Recognition of an SseB N-terminal domain protein by an antibody Fv

The target is an SseB protein N-terminal domain-containing protein from Eubacteriales, possibly a single domain of it.

Target sequence: MNDHTHTDKTLQGNNKIESAIAALQQEPSQEMLAHVLTVIRRRMNEHGELIIAVDPSSAASGLQIQAIQTDDGRKWWAAFTSFDEELKGSGSVMSTFLTDMKQLFNSAITADNIQGIIINPWNRTIMLDKVLLRIILG

The site combines helix surfaces, strands and loops, and the binder is an antibody Fv.

Starting design: VH: QITLKESGPTLVKPTQTLTLTCTFSGFSRSRFYVADSWIRQPPGKALEWLASINSIGIQLYNPSLKSRLTVTKDTSKNQVVLTMTNMDPVDTATYYCARIVGNKIVYWGQGTLVTVSS VL: DIQMTQSPSSLSTSVGDRVTITCRASQDIRNYLAWYQQKPGKAPKLLIYDAKKLQSGVASRFSGSGSGTDFTFTISSLQPEDVATYFCQQLVTMFYTFGQGTKLEIK

Modelled complex:
């Protein structure tokens, strides 16, 4: 399948985030991390969006963003750069939404009980704790 | 080069808990490491994925077996551990550990045959 | 879950022949399909990934094609060392599944 059949227009530039994360994974360094954060900030300032998933059957008082627990017990919101990345982790029926990056990052900073956001939990993954989110937001 | 080695018991009685350990050596971060998995193959039958734990510690389980499985990672020992409860003779299989890189399973252990029998 | 169905279940043919094995997914898996070779007593060996891409170090007589739900694996000219069982596998999700296998023998 070619990329045009699977890409929403507001997701189109997110391949730059994916490429930056891949480069960091190959050569982990503070410089490569700074590059990833810069690419994410640029996408955010261009009104870029991420995909989030919500389980509508589990919401008691409203829609809850999918949270992932890491093996240390900490919880993170999951976000995806593309529908292909979201599909990799779909084990149940979920509703997906496009959300503005800036709005999502601001919401994550103020949310209790999460440590931050994991982008692409299954491939080309980056964990953005609240410190890194504040850096991105500037 | 990355080497994967499964270790654990080869004979287990019905109802007992199986614990298998996969030890990794020689791995490289430049390979877009995604996850480590446990996969089994009953004699003469298809491979069946059991569980995975990804590079950041997120666990995934085969839904049909989820209540019986636990996968954990000890990064200090370069080990991934599978626990499977309430073993039954139908669970007799060769158990493999494997590593996912990008969109493919590149590295496999040699496998260990686990027989469940009285 | 995504069921992977292979055809045929076994195949006997001659050295030099073209071999074709098919794999059908129960739902659209795009191009996230791999083919493996497994010899008795050995772990699977990756041959093809992303439906069509040859893994490094794998002979060029092996190839793959297809997308969506229908996939084909081909050996252009069967060699004696190609006697094995061949499996397809989807990785469109991390809840991946395997085909039941095709046992290939030489007449």
């Amino acid at each position: 399948m070619n990329d045009h059949t699977h890409t929403d227009k507001t997701l189109q530039g997110n391949n730059k985030i994916e490429s930056a994360i891949a480069a960091l994974q190959q050569e982990p360094s503070q410089e490569m991390l700074a590059h990833v954060l810069t690419v994410i900030r640029r996408r955010m300032n261009e009104h870029g969006e991420l995909i989030i998933a919500v389980d509508p059957s589990s919401a008691a008082s409203g829609l809850q963003i999918q949270a992932i627990q890491t093996d240390d017990g900490r919880k993170w919101w999951a976000a995806f750069t593309s529908f292909d990345e979201e599909l990799k982790g779909s084990g149940s029926v979920m509703s997906t939404f496009l959300t503005d990056m800036k709005q999502l990052f601001n919401s994550a900073i103020t949310a209790d009980n999460i440590q931050g956001i994991i982008i692409n939990p299954w491939n080309r993954t980056i964990m953005l704790d609240k410190v890194l989110l504040r850096i991105i937001l500037g | 080069q990355i080497t994967l080695k499964e270790s654990g018991p080869t004979l287990v009685k019905p109802t007992q808990t199986l614990t298998l350990t996969c030890t990794f050596s020689g791995f490289s971060r430049s390979r877009f490491y995604v996850a480590d998995s446990w996969i089994r193959q009953p004699p003469g039958k298809a491979l069946e994925w059991l569980a995975s734990i990804n590079s950041i510690g997120i666990q995934l389980y085969n839904p049909s077996l989820k209540s019986r499985l636990t996968v954990t990672k000890d990064t200090s020992k370069n080990q991934v551990v599978l626990t499977m409860t309430n073993m039954d003779p139908v669970d007799t299989a060769t158990y493999y550990c494997a590593r996912i890189v990008g969109n493919k399973i590149v590295y496999w252990g040699q496998g260990t045959l686990v027989t469940v029998s009285s | 879950d995504i069921q992977m169905t292979q055809s045929p279940s076994s195949l006997s043919t001659s050295v030099g022949d073209r071999v074709t094995i098919t794999c059908r997914a129960s739902q659209d898996i795009r191009n996230y399909l791999a083919w493996y070779q497994q010899k008795p007593g050995k772990a699977p060996k990756l041959l093809i990934y992303d439906a069509k891409k040859l893994q490094s170090g794998v002979a060029s007589r092996f190839s793959g094609s297809g997308s969506g739900t229908d996939f084909t694996f081909t050996i252009s000219s069967l060699q004696p060392e190609d006697v094995a069982t061949y499996f397809c596998q989807q990785l469109v999700t991390m809840f991946y599944t395997f085909g039941q296998g095709t046992k290939l023998e030489i007449k």

Binder residues carry H: for the heavy chain or L: for the light, and target residues have no prefix. Numbering is sequential along each chain. Nothing here is measured: the structures and all effects on binding are a model's predictions.

At the start, CDR-H2 lies against Ile68, Ile118, Pro121, Trp122 and Met127, while CDR-H1 meets Ala22 and Gln26. The light chain covers Asp84 and the stretch from Leu87 to Gly91. Each trial mutates the best design so far, called the template, and is compared with it.

1. Mutating H:isoleucine 56 to tyrosine gives a predicted gain. In CDR-H2, the isoleucine rests against Ile118 and Met127. Tyrosine keeps Met127 and exchanges Ile118 for Thr125, while L:Tyr32 stops packing against Asp84. The longer, flatter side chain may span this patch better. The variant becomes the template.

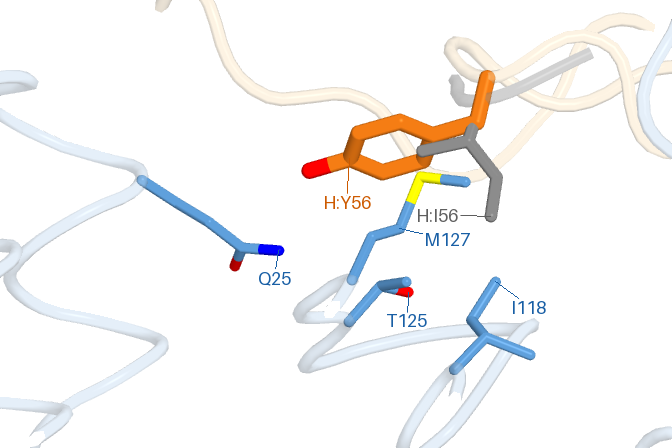
H:isoleucine 56 to tyrosine beside Ile118, Thr125 and Met127, with the old side chain gray, the new one orange and target residues blue. Dashes in these pictures mark polar contacts in a single prediction; the description keeps to bonds found in a majority of the models.

2. H:leucine 60 to arginine is predicted to impair binding severely. This CDR-H2 leucine lies against Trp122, and with arginine the Fv has no reliable placement. A compact hydrocarbon probably suits this contact with the indole better than a long, charged chain. Leucine stays.

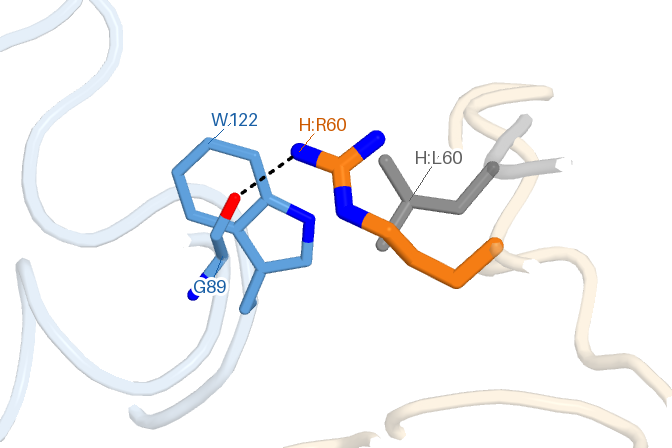
H:leucine 60 to arginine, with Gly89 and Trp122.

3. H:asparagine 54 to valine scores far below the template. The asparagine, also in CDR-H2, hydrogen-bonds to the Pro121 backbone and touches Trp122. Valine's side chain cannot make that bond, and no dependable complex emerges, which suggests that the amide anchors the loop. The mutation is discarded.

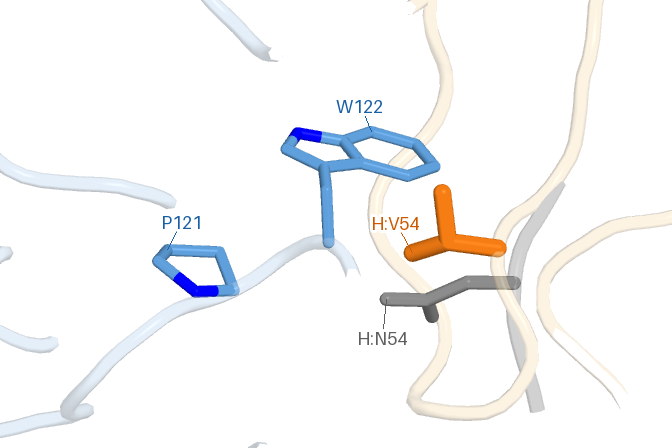
H:asparagine 54 to valine, overlaid on the template's pose near Pro121 and Trp122.

4. Together, H:valine 34 to leucine and L:methionine 94 to lysine bring a large predicted loss. The CDR-H1 valine only grazes Trp122 and Asn123. The CDR-L3 methionine packs against Lys88 and Trp122 and shares a backbone hydrogen bond with Lys88. The variant cannot be placed with confidence. Crowding by leucine or poorer packing by lysine could be responsible, but the effects cannot be separated, and neither mutation is kept.

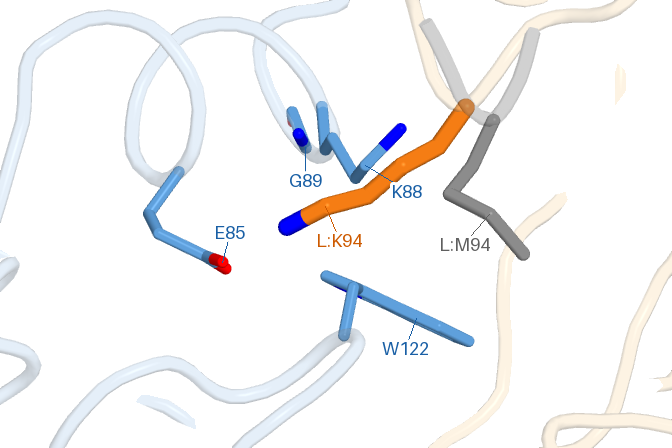
L:methionine 94 to lysine, overlaid on the template's pose near Glu85, Lys88, Gly89 and Trp122.

5. Changing L:threonine 93 to aspartate is predicted to impair binding greatly. The CDR-L3 threonine sits against Leu87 and Lys88, whereas the variant finds no convincing pose. Aspartate gives up a methyl group and may be costly to desolvate beside Leu87, despite the nearby lysine. Threonine remains.

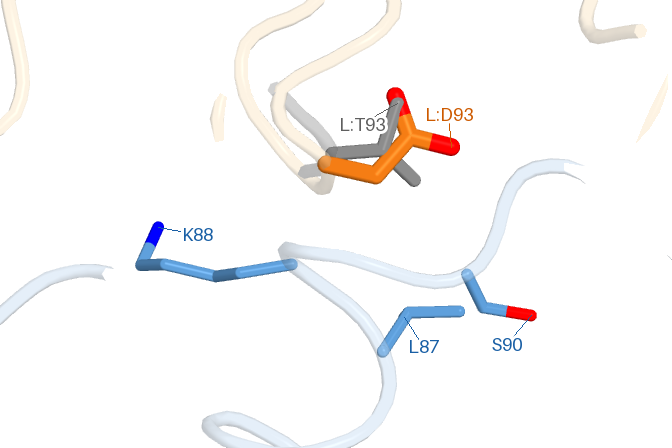
L:threonine 93 to aspartate, overlaid on the template's pose near Leu87, Lys88 and Ser90.

6. H:phenylalanine 32 to glycine scores far above the template. In CDR-H1, the ring's contact with Gln25 gives way to a hydrogen bond between the two backbones. H:Arg31 now packs against Gln26 and bonds to its backbone, and H:Tyr33 gains contact with Trp122 as H:Asn54 loses it. Removing the ring plausibly lets the whole loop settle closer. Glycine is carried forward.

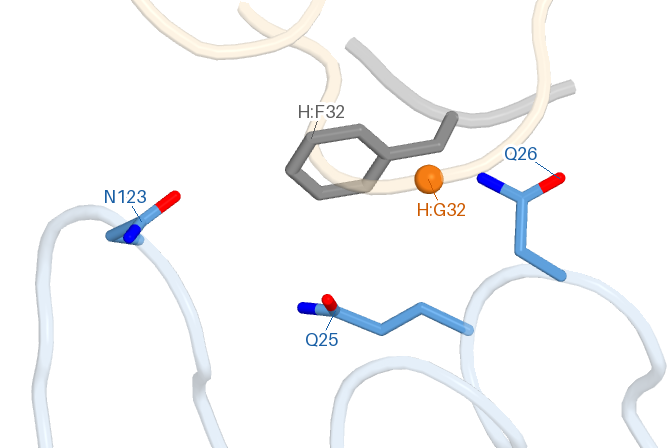
H:phenylalanine 32 to glycine, with Gln25, Gln26 and Asn123.

7. Pairing H:tyrosine 33 to tryptophan with H:glycine 57 to threonine produces a predicted loss. Tryptophan retains the packing against Trp122 and Asn123 and adds a hydrogen bond to the Pro121 backbone. Threonine preserves glycine's backbone bond to Asp71, adding packing and another bond there. The backbones of H:Gln59 and H:Lys73 also gain bonds to Gln69 and Asp71, respectively. These richer contacts do not explain the result, and the template stands.

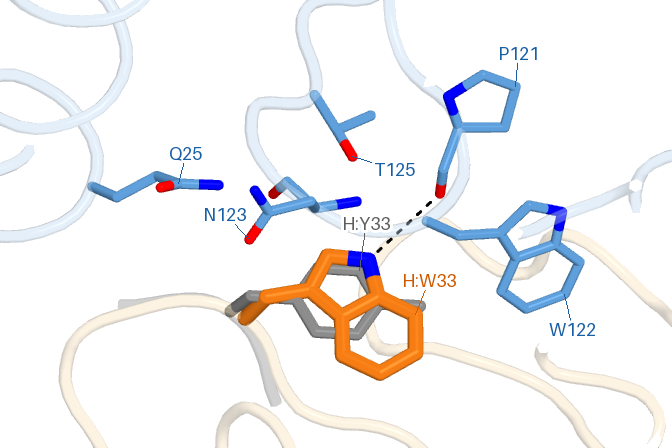
H:tyrosine 33 to tryptophan, with Pro121, Trp122 and Asn123.

8. H:tyrosine 33 to phenylalanine is predicted to impair binding. Without its hydroxyl, the ring no longer rests steadily on Trp122 and Asn123, and H:Ala35 and H:Asn54 meet Trp122 instead. H:Gly32 and H:Tyr56 lose their hydrogen bonds to Gln25, and the backbone bond to Asp71 shifts from H:Gly57 to H:Tyr56. The hydroxyl may help position the ring and neighbouring loops. Tyrosine is retained.

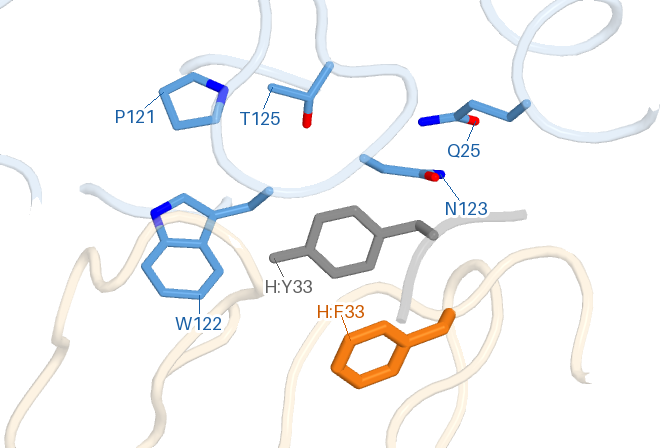
H:tyrosine 33 to phenylalanine, with Gln25, Trp122 and Asn123.

9. With H:tyrosine 56 to aspartate and L:methionine 94 to glutamine, the design scores below the template. The Fv adopts a different pose. Aspartate meets Trp77 in place of Gln25, Thr125 and Met127, and glutamine meets Phe97 in place of Lys88 and Trp122. Reduced nonpolar surface may weaken the original arrangement, though neither mutation can be singled out. Both are dropped.

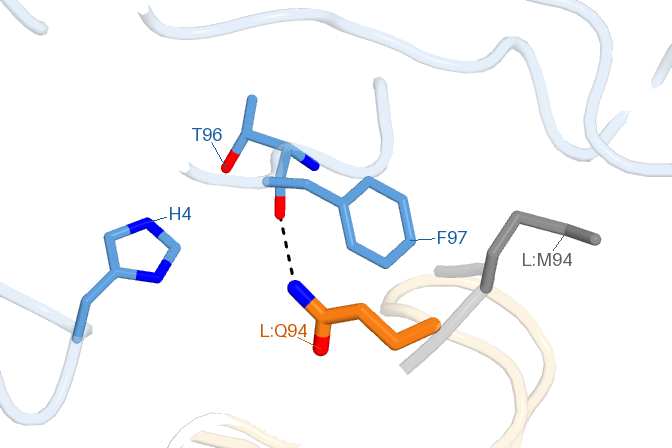
L:methionine 94 to glutamine near His4, Thr96 and Phe97, with the old binder overlaid on the new pose.

10. Combining H:arginine 31 to lysine with H:tyrosine 33 to phenylalanine gives a large predicted loss. Lysine keeps the Glu27 salt bridge and Gln26 packing but lacks arginine's bond to the Gln26 backbone. Phenylalanine again disengages, and the bonds to Gln25 disappear. Since phenylalanine alone costs less, the guanidinium's hydrogen bonding probably matters too. The template is unchanged.

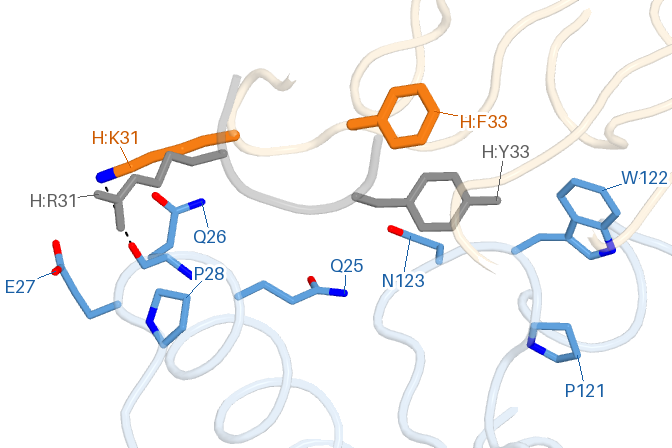
H:arginine 31 to lysine and H:tyrosine 33 to phenylalanine, with Gln25, Gln26, Glu27, Trp122 and Asn123.

11. H:tyrosine 33 to arginine, made alongside L:arginine 30 to serine, scores far below the template. The pair removes the ring lying against Trp122 and Asn123 and the CDR-L1 salt bridge to Asp84, leaving the binding pose uncertain. Either removal could contribute, and neither mutation is adopted.

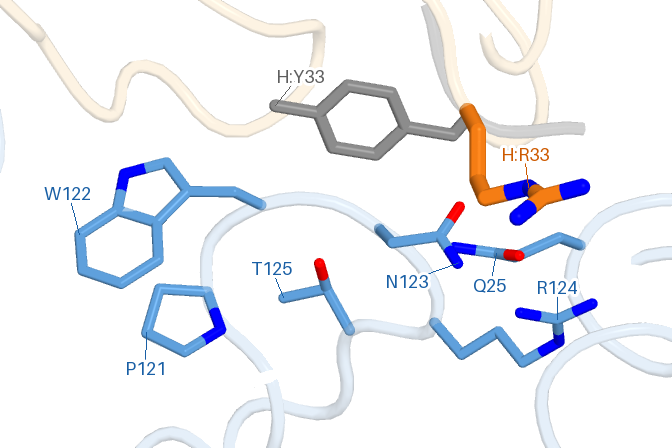
H:tyrosine 33 to arginine, overlaid on the template's pose near Trp122, Asn123 and Arg124.

12. H:asparagine 103 to aspartate and L:methionine 94 to arginine are jointly predicted to improve binding. The CDR-H3 asparagine has no stable contact in the template, whereas aspartate forms a salt bridge with Lys88. Arginine preserves methionine's contacts and adds a bond to the Trp122 backbone, although H:Gly32 loses its bond to Gln25. Arginine also brings positive charge close to Lys88, which the aspartate may offset. Both enter the template, their separate contributions unknown.

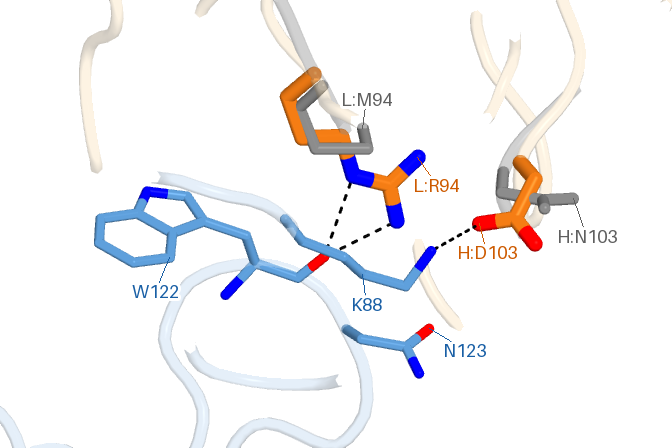
L:methionine 94 to arginine and H:asparagine 103 to aspartate, with Lys88, Trp122 and Asn123.

13. H:isoleucine 58 to valine with H:glycine 102 to aspartate yields a predicted gain. Valine keeps Ile68 but gives up Ile118 and Pro121. In CDR-H3, aspartate pairs with Arg124, where glycine has no lasting contact. The H:Gly32 bond to Gln25 returns, and the backbones of H:Arg31 and L:Leu91 bond to Gln26 and Lys88, respectively. Packing is lost between L:Val92 and Leu87 and between L:Arg94 and Trp122. The new salt bridge and hydrogen bonds may outweigh the lost packing, but neither mutation is tested alone. Both are kept.

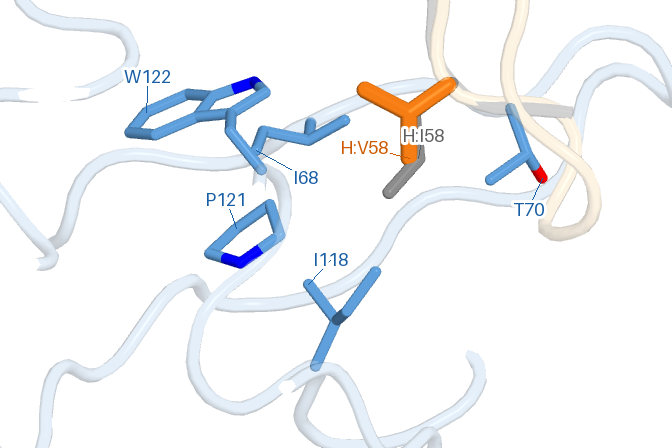
H:isoleucine 58 to valine, with Ile68, Ile118 and Pro121.

14. L:leucine 91 to threonine scores about level with the template. Either residue bonds to Lys88 through its backbone, which probably explains why this CDR-L3 side-chain exchange matters little. Leucine stays.

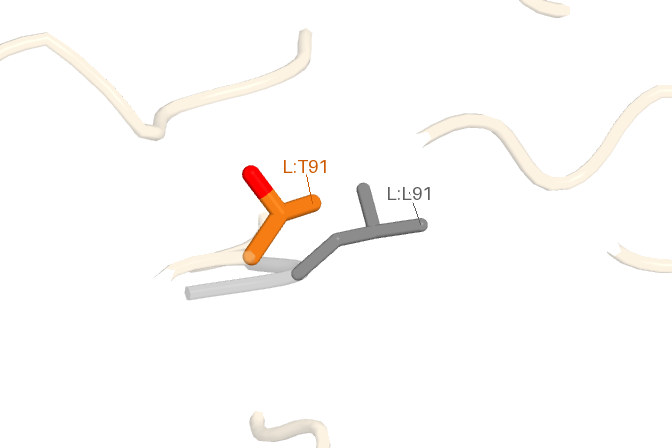
L:leucine 91 to threonine, with no target residue near enough to draw.

The best design is that of trial 13, which scores far above the start and has a confidently predicted interface. Its new residues are H:Gly32, H:Tyr56, H:Val58, H:Asp102, H:Asp103 and L:Arg94.

Final design: VH: QITLKESGPTLVKPTQTLTLTCTFSGFSRSRGYVADSWIRQPPGKALEWLASINSYGVQLYNPSLKSRLTVTKDTSKNQVVLTMTNMDPVDTATYYCARIVDDKIVYWGQGTLVTVSS VL: DIQMTQSPSSLSTSVGDRVTITCRASQDIRNYLAWYQQKPGKAPKLLIYDAKKLQSGVASRFSGSGSGTDFTFTISSLQPEDVATYFCQQLVTRFYTFGQGTKLEIK

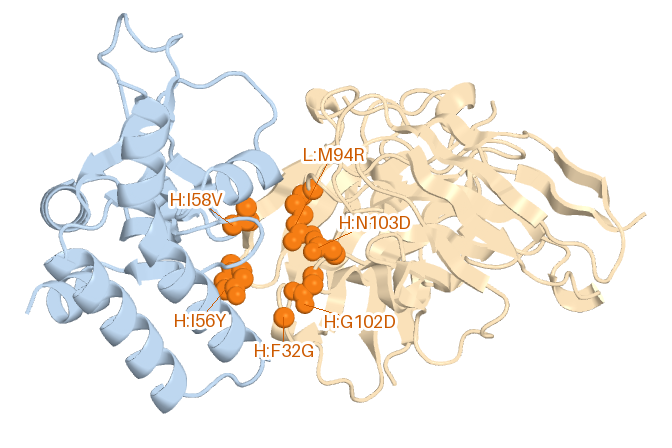
The final complex, with the target pale blue, the binder pale orange and side chains that differ from the start as orange spheres.

The predictions favor a binder that surrounds the Trp122 loop with H:Tyr33, the nonpolar H:Leu60 and the hydrogen-bonding amide of H:Asn54, while the aromatic H:Tyr56 covers Thr125 and Met127. Beside Gln25 to Glu27, they favor glycine at H:32 for a close backbone approach and arginine at H:31 for charge and hydrogen bonding.

Complementary charges complete the modelled interface: H:Asp102 faces Arg124, H:Asp103 faces Lys88, and L:Arg30 faces Asp84. The aspartates are supported only in combination with H:Val58 and L:Arg94, respectively. The predictions argue against phenylalanine at H:32, valine at H:54, and charged replacements for the packing residues H:Leu60 and L:Thr93. They also disfavor replacing H:Tyr33, even with the closely similar phenylalanine.